Engineer: The target is a bacterial chemotaxis histidine kinase-like protein, or possibly one domain of it: MAEEKQNSASGPQKPSMPASSPGQNGTILLVDDDHFLLDMYSMKFMQKGFAVEACQSTADALTVLRGGLKPAAILFDIVMPGDDGFSFLSRVKEEKLAEGAKTIALTNQSNDGDKVQAEKLGVDKYVVKASMIPSEVVTMTMEAIGKK

The starting design is an 82-residue minibinder: QSVKKFKTFSEMKKWLREKADLVLTWLREGGNEDFDEADFLLLTVDRLIEGNKLSKDDIAQLRQFQKDFQKKVDEIKAAKAQ

Computed backbone of the complex, before any changes:
Amino acid sequence: MAEEKQNSASGPQKPSMPASSPGQNGTILLVDDDHFLLDMYSMKFMQKGFAVEACQSTADALTVLRGGLKPAAILFDIVMPGDDGFSFLSRVKEEKLAEGAKTIALTNQSNDGDKVQAEKLGVDKYVVKASMIPSEVVTMTMEAIGKK
Amino acid sequence: QSVKKFKTFSEMKKWLREKADLVLTWLREGGNEDFDEADFLLLTVDRLIEGNKLSKDDIAQLRQFQKDFQKKVDEIKAAKAQ
């Protein structure tokens, strides 16, 4: 029956690791009010086979999580207008949303208070945005969730 | 998706300068990468021009900003070429 799929039968998977299909590596939840960064990170994660749920506010992010989204990782900006990324993460943990997701906090500038808060909340990675190009953020996230 | 709201053209320019500075920092400090981030910033300016009612003078300033930004990107590329 290869005849019915002779062009499609050329989809061998063994010599090359299967390129991740869109969403095959799981879903990334991105929370950042800056649409430039949100679109940039979304593109980079999608290129690595993730589905991406991009939210410009913590309210939107909580809505999708309460709707049942089970992300492999949550990348969240610590400081947003009218919002606080650590308060967002505290709410996620209180409501037992996204259990098992890796959490990556993004900040414009590192400080000891934010590092202490990140540790207290069990944040898996703490990143200064300017110190790590988006492709490196994706790689770090993949390592944290156990993908290669 | 939602577009960032700017009260004034001056705020848009400030925001764009901040994003451009971030991208240039990434390109200078990062490893040998393709320059997708720079292309994405140029596209972002195009989208702002297409998606907003800007004066001819404002558009000209954004086009000049794109040219100036591209020159800085080219300088970084040249500095990394060995």

What does the site look like?

Analyst: Its middle is hydrophobic, formed by target residues F36, L37, M40 and M43, with A130, I133 and P134 alongside. The target's D34, H35, D39 and K44 make a polar rim. The binder covers this with two helices, the first presenting W15, K19, L22, V23 and W26, and the second D36, E37, F40, L41 and T44. All the structures and outcomes here are computed, not measured in experiments.

Engineer: How does the candidate with W26L, in the binder's first helix, fare?

Analyst: Predicted affinity falls sharply. The tryptophan lies against the target's L37, A130, I133 and P134 and donates a hydrogen bond to the backbone of K129. With leucine, the binder cannot be placed reliably, so there are no new contacts to compare. A small branched side chain probably cannot cover this patch as a broad aromatic ring does.

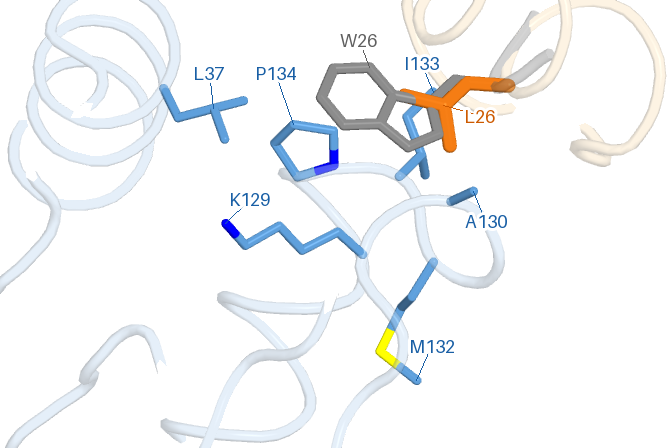
W26L laid onto the earlier pose near target L37, K129, A130, I133 and P134, with the old side chain gray, the new one orange and target residues blue. Only one of the repeated predictions is pictured each time, with dashes for its possible hydrogen bonds; a bond that most other predictions lack is treated as absent in the text.

Engineer: What about E37R, in the second helix?

Analyst: It is expected to hurt badly. The glutamate rests on the target's M40 and P134 and forms a salt bridge with K44, while the arginine candidate has no trustworthy bound arrangement. My inference is that a long, positive side chain is ill suited to a hydrophobic spot beside a target lysine.

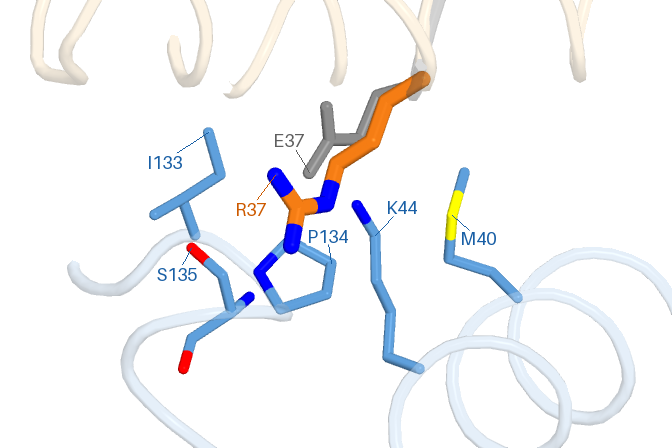
E37R laid onto the earlier pose, with target M40, K44, I133, P134 and S135.

Engineer: And E37K at the same position?

Analyst: Predicted affinity decreases steeply, and again the binder's placement is uncertain. Like arginine, lysine would bring positive charge close to the target's K44 and the nonpolar M40 and P134, which suggests the same mismatch. The starting design remains the incumbent.

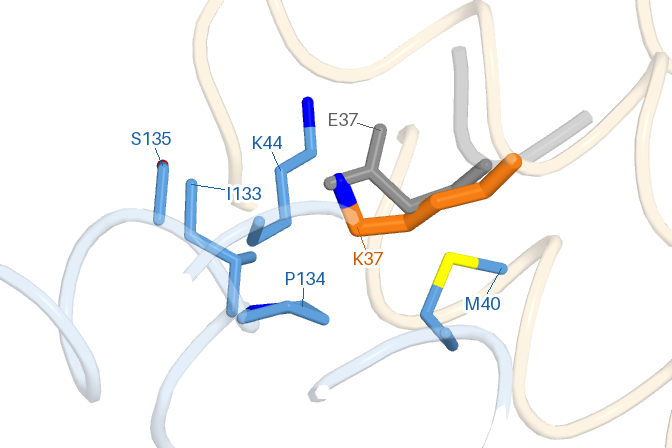
E37K with target M40, K44, I133, P134 and S135.

Engineer: What does K19M do in the first helix?

Analyst: It is predicted to diminish binding, so it is not kept. The lysine lies against the target's F36 and pairs with D34, whereas methionine keeps only the F36 contact. Binder W15 gains a hydrogen bond to target D34, and binder W26 reaches target M40, but these do not compensate. Losing the salt bridge may be the cost in this particular design, though that need not hold in others.

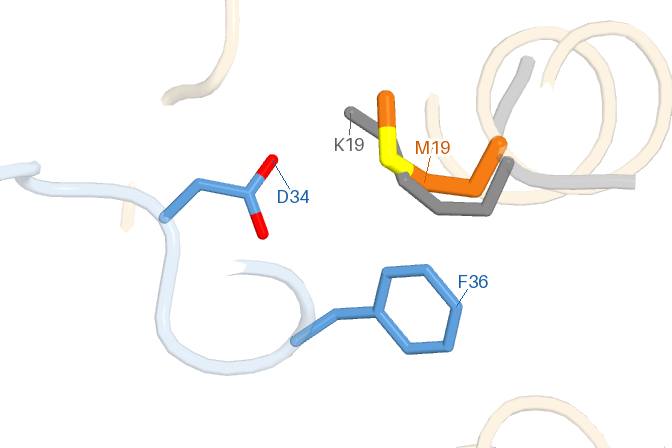
K19M beside target D34 and F36.

Engineer: How does D36A, in the second helix, compare?

Analyst: Predicted affinity is about level, and the incumbent stays. The aspartate's salt bridge to target K44 disappears, with alanine only grazing that residue. The binder also shifts, so that its S2 gains a backbone hydrogen bond to target H35 while its W15 loses contact with that histidine. These changes may offset one another, or the salt bridge may be worth little.

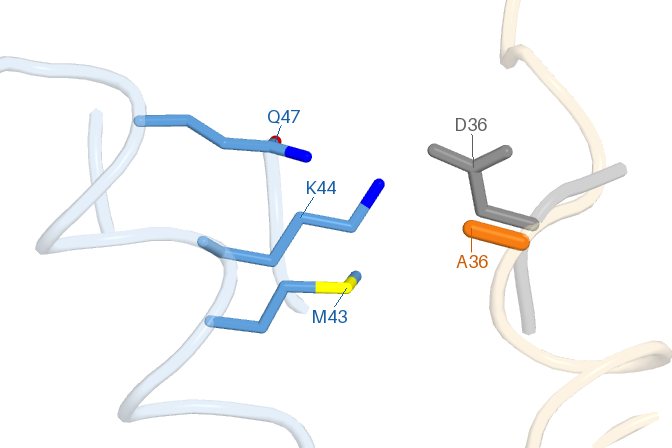
D36A with target M43, K44 and Q47.

Engineer: What happens with F40L, a turn further along?

Analyst: Predicted affinity rises substantially, and this candidate becomes the incumbent. Phenylalanine contacts the target's F36, D39, M40 and M43, and leucine keeps all but M43. The binder settles into a different position, where its W15 hydrogen bonds to target D34, its W26 meets target M40 and its D36 meets target M43. Its T44 draws away from target F36. The smaller hydrophobic side chain plausibly lets both helices seat better.

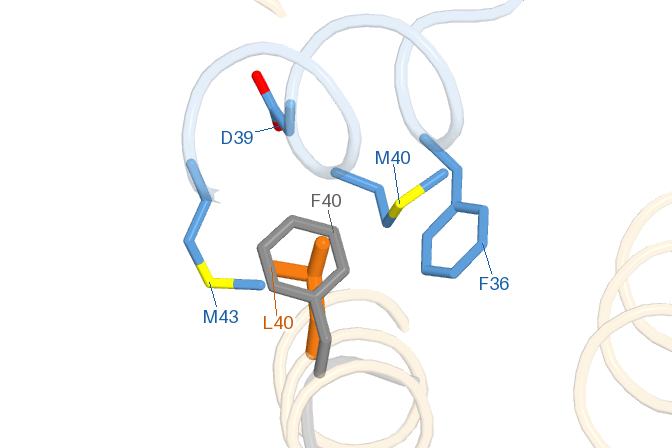
F40L among target F36, D39, M40 and M43.

Engineer: On that background, what about K4Q+E29M, in the N-terminal loop and the first helix respectively?

Analyst: The pair is predicted to boost binding, and both mutations are carried forward. Binder K4 only brushes target D33, whereas glutamine lies against H35 and hydrogen bonds to its backbone. Binder E29 hardly reaches target I133, whereas methionine rests on both S131 and I133, putting a flexible nonpolar chain at the edge of the hydrophobic patch. Either could contribute, and this candidate alone cannot separate them.

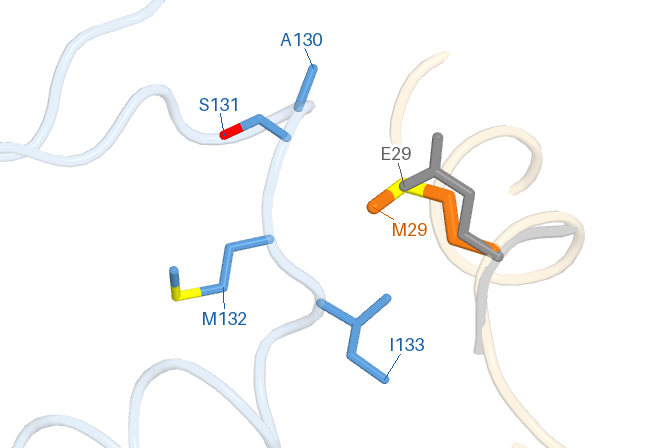
E29M with target A130, S131, M132 and I133.

Engineer: Back in the second helix, how does E37V do?

Analyst: Predicted affinity increases, so valine joins the incumbent. It gives up the glutamate's salt bridge with target K44 and its contact with P134, keeps M40 and adds F36. Elsewhere, binder W26 comes against target K129, binder E33 makes a backbone hydrogen bond to target K44, and binder D34 meets target P134. A compact nonpolar residue seems to suit this spot. Since the salt bridge is dispensable, arginine and lysine probably suffer from their own charge and length.

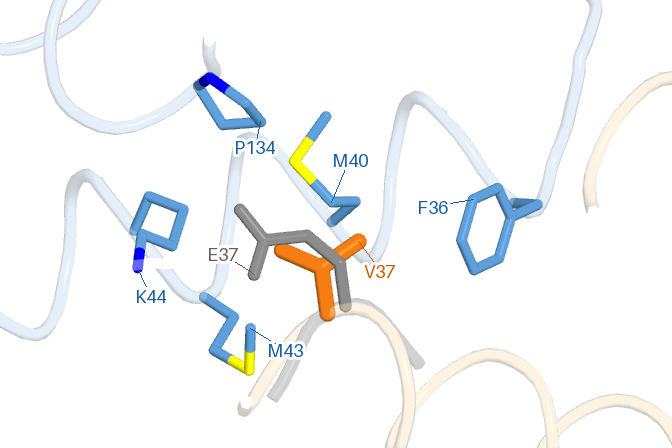
E37V with target F36, M40, M43, K44 and P134.

Engineer: What does S2Y do, near the binder's N terminus?

Analyst: It leaves predicted affinity essentially unchanged, and serine stays. Serine makes a backbone hydrogen bond to target H35, while tyrosine instead spreads over H35, L38, D39, A54 and Q56. The contacts do not explain why the wider coverage brings no gain.

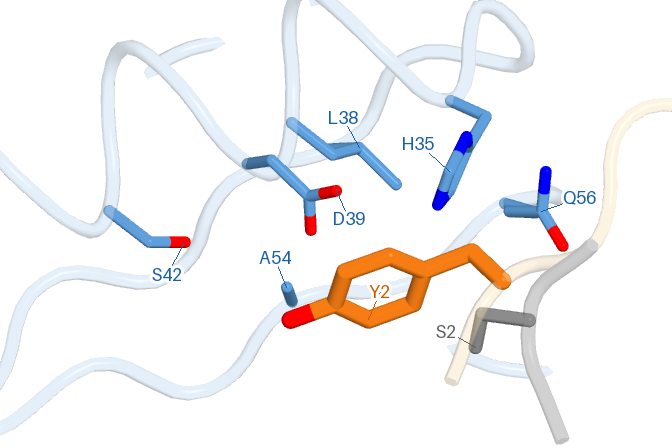
S2Y with target H35, L38, D39, A54 and Q56.

Engineer: And V3T, next to it?

Analyst: It is expected neither to help nor to hurt, so it is not adopted. Valine scarcely meets target H35, and threonine makes a backbone hydrogen bond to it. Such a bond in a loop may simply replace one to water, for little net benefit.

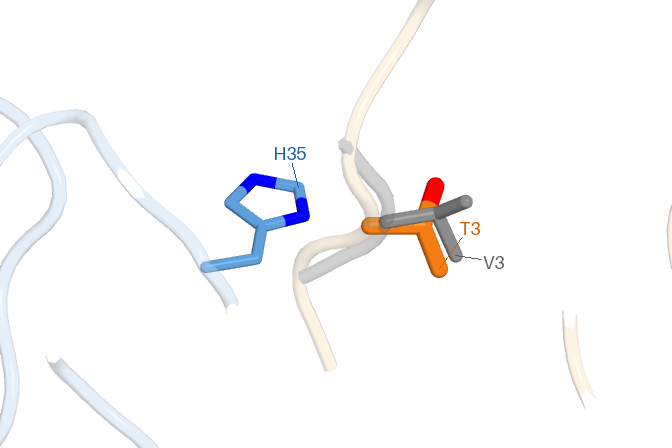
V3T beside target H35.

Engineer: How does K19I fare in the first helix?

Analyst: Predicted affinity holds steady, and the incumbent keeps lysine. Isoleucine retains the contact with target F36 and loses the salt bridge to D34, just as methionine does, so that bridge is not always needed. The different outcome could reflect isoleucine's branched shape or the mutations now present elsewhere. The contacts do not settle which.

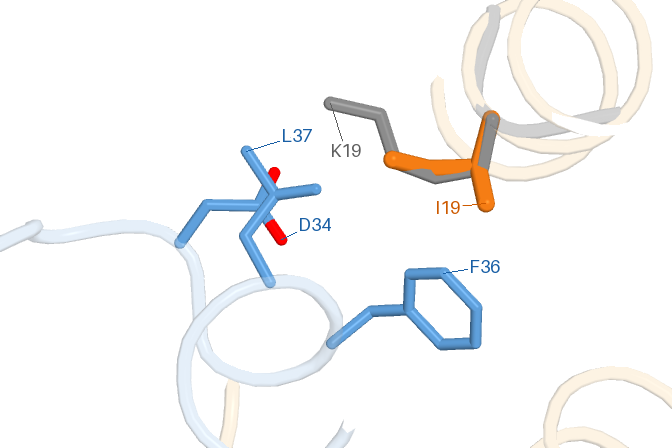
K19I with target D34, F36 and L37.

Engineer: What about R47K, in the second helix?

Analyst: There is no real change in predicted affinity, and arginine is retained. In the incumbent it forms a salt bridge with target D39, whereas the shorter lysine finds no lasting partner despite having the same charge. That pairing at the rim probably adds little, as is common for charges exposed to water.

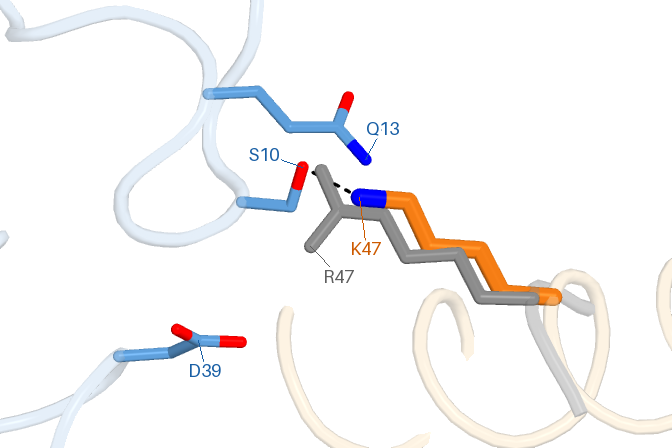
R47K with target S10, Q13 and D39.

Engineer: And L41A, in the same helix?

Analyst: Predicted binding stays about the same, leaving the incumbent in place. Both leucine and alanine touch target F36. With alanine, binder V37 loses its own contact with F36, while binder E33 gains a hydrogen bond to target S135. The full bulk of leucine appears unnecessary here, perhaps because other binder residues also cover that ring.

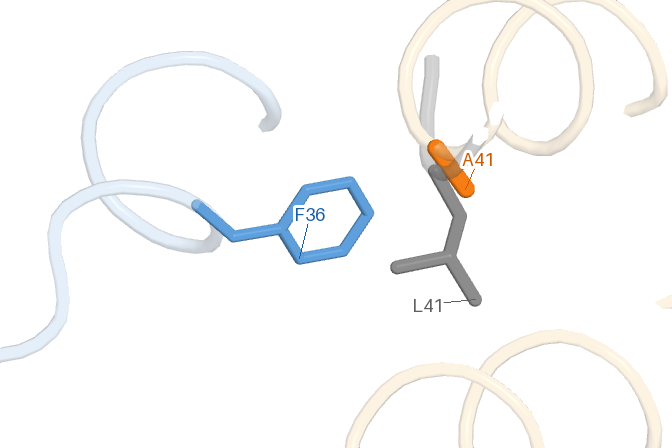
L41A beside target F36.

Engineer: What does S2H do in the N-terminal loop?

Analyst: Predicted affinity hardly moves, and serine again stays. Histidine preserves the backbone hydrogen bond to target H35 and adds packing against H35 and Q56. Taken with tyrosine, it suggests that extra contact from this end of the binder counts for little.

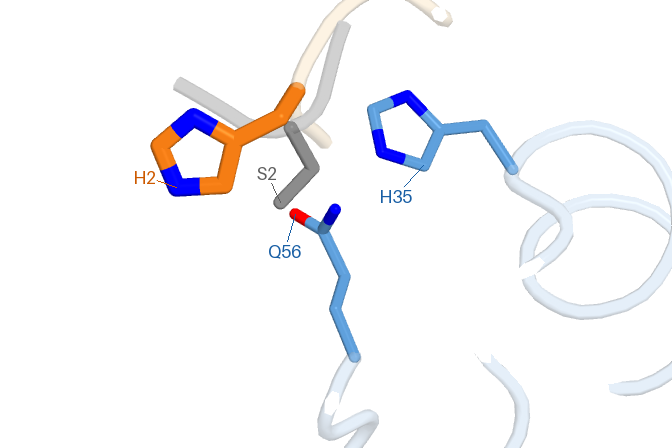
S2H with target H35 and Q56.

Engineer: How does W26F, in the first helix, compare with the incumbent?

Analyst: It is predicted to bind about as well, though it is not carried forward. In the incumbent, tryptophan contacts the target's M40, K129, I133 and P134 and hydrogen bonds to the backbone at K129 and M132. Phenylalanine cannot make those bonds, but it covers M40, A130, I133 and P134. Set beside the large loss with leucine, this suggests that a broad aromatic face matters more than the hydrogen bonds, although the leucine candidate has a different background.

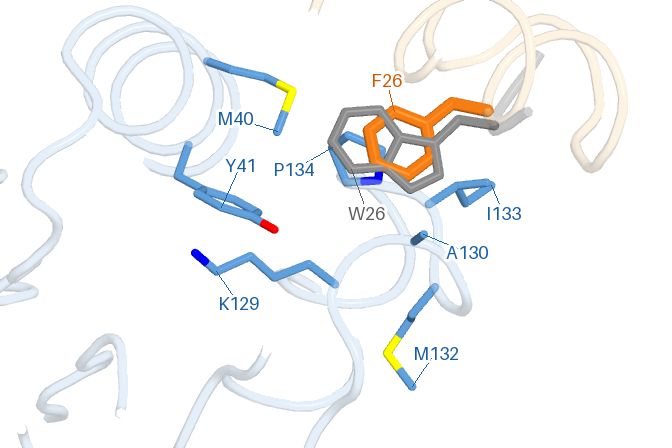
W26F with target M40, K129, A130, M132, I133 and P134.

Engineer: What happens with Q4K, which restores the starting residue in the loop?

Analyst: Predicted affinity is much the same, and glutamine stays. Lysine loses the hydrogen bond to the backbone of target H35 and only skims that residue. Because undoing this half of K4Q+E29M costs so little, E29M is the likelier source of the pair's gain, with the caveat that E37V is now present too.

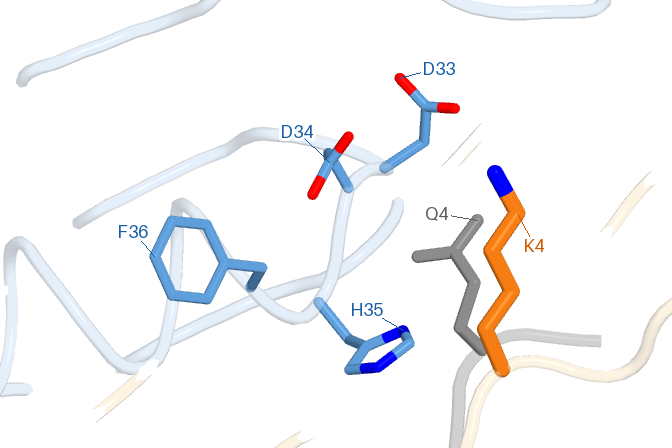
Q4K with target D33, D34, H35 and F36.

Engineer: What about T44P, in the second helix?

Analyst: That mutation is expected to hurt, and it is dropped. Threonine has only a glancing contact with target F36, and proline has no persistent contact at all. Binder R47 loses its salt bridge to target D39, while binder S2 gains packing on target H35. R47K loses the same bridge without penalty, so that is unlikely to be the whole cause. More probably, proline disturbs the helix, since it lacks the backbone hydrogen needed for helical hydrogen bonding.

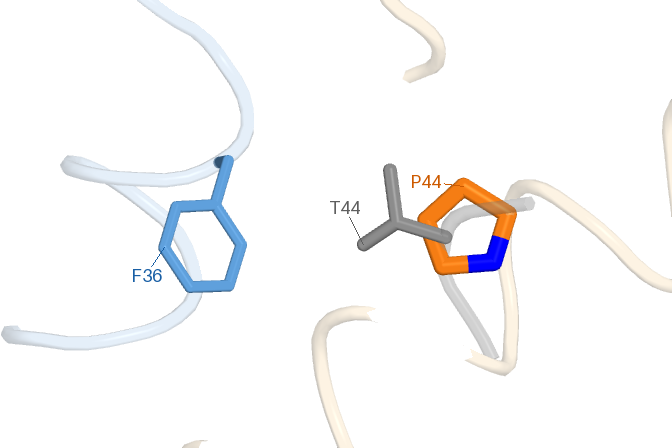
T44P beside target F36.

Engineer: Which design ranks best overall?

Analyst: The one carrying K4Q+E29M+E37V+F40L, whose predicted affinity is far above that of the starting design and whose interface is modelled with confidence. Its sequence is: QSVQKFKTFSEMKKWLREKADLVLTWLRMGGNEDFDVADLLLLTVDRLIEGNKLSKDDIAQLRQFQKDFQKKVDEIKAAKAQ

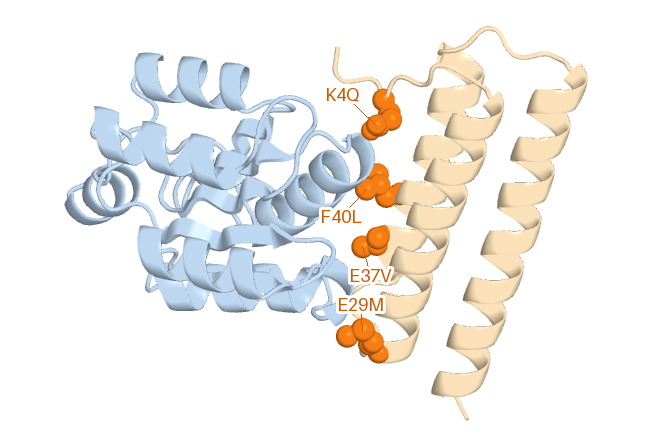
The whole final complex, with the target pale blue, the binder pale orange and the side chains that differ from the start as orange spheres.

Engineer: So what does this target want from a binder?

Analyst: The predictions favor hydrophobic side chains of suitable size on two intact helices. On the binder, that means an aromatic ring at position 26 against the target's M40, I133 and P134, along with valine at 37 and leucine in preference to phenylalanine at 40, both over the target's F36 and M40. Methionine at binder position 29 probably helps by reaching target S131 and I133. Binder W15, L22 and V23 also line the interface, but no candidate tests them.

The rim looks more tolerant. The mutations at binder positions 2, 3, 4, 36 and 47 make little predicted difference singly, and position 41 accepts alanine. Lysine is a sound choice at 19, where isoleucine matches it in one background and methionine falls short in another. The predictions argue against a long positive side chain at 37, leucine in place of the ring at 26, and proline within the second helix at 44.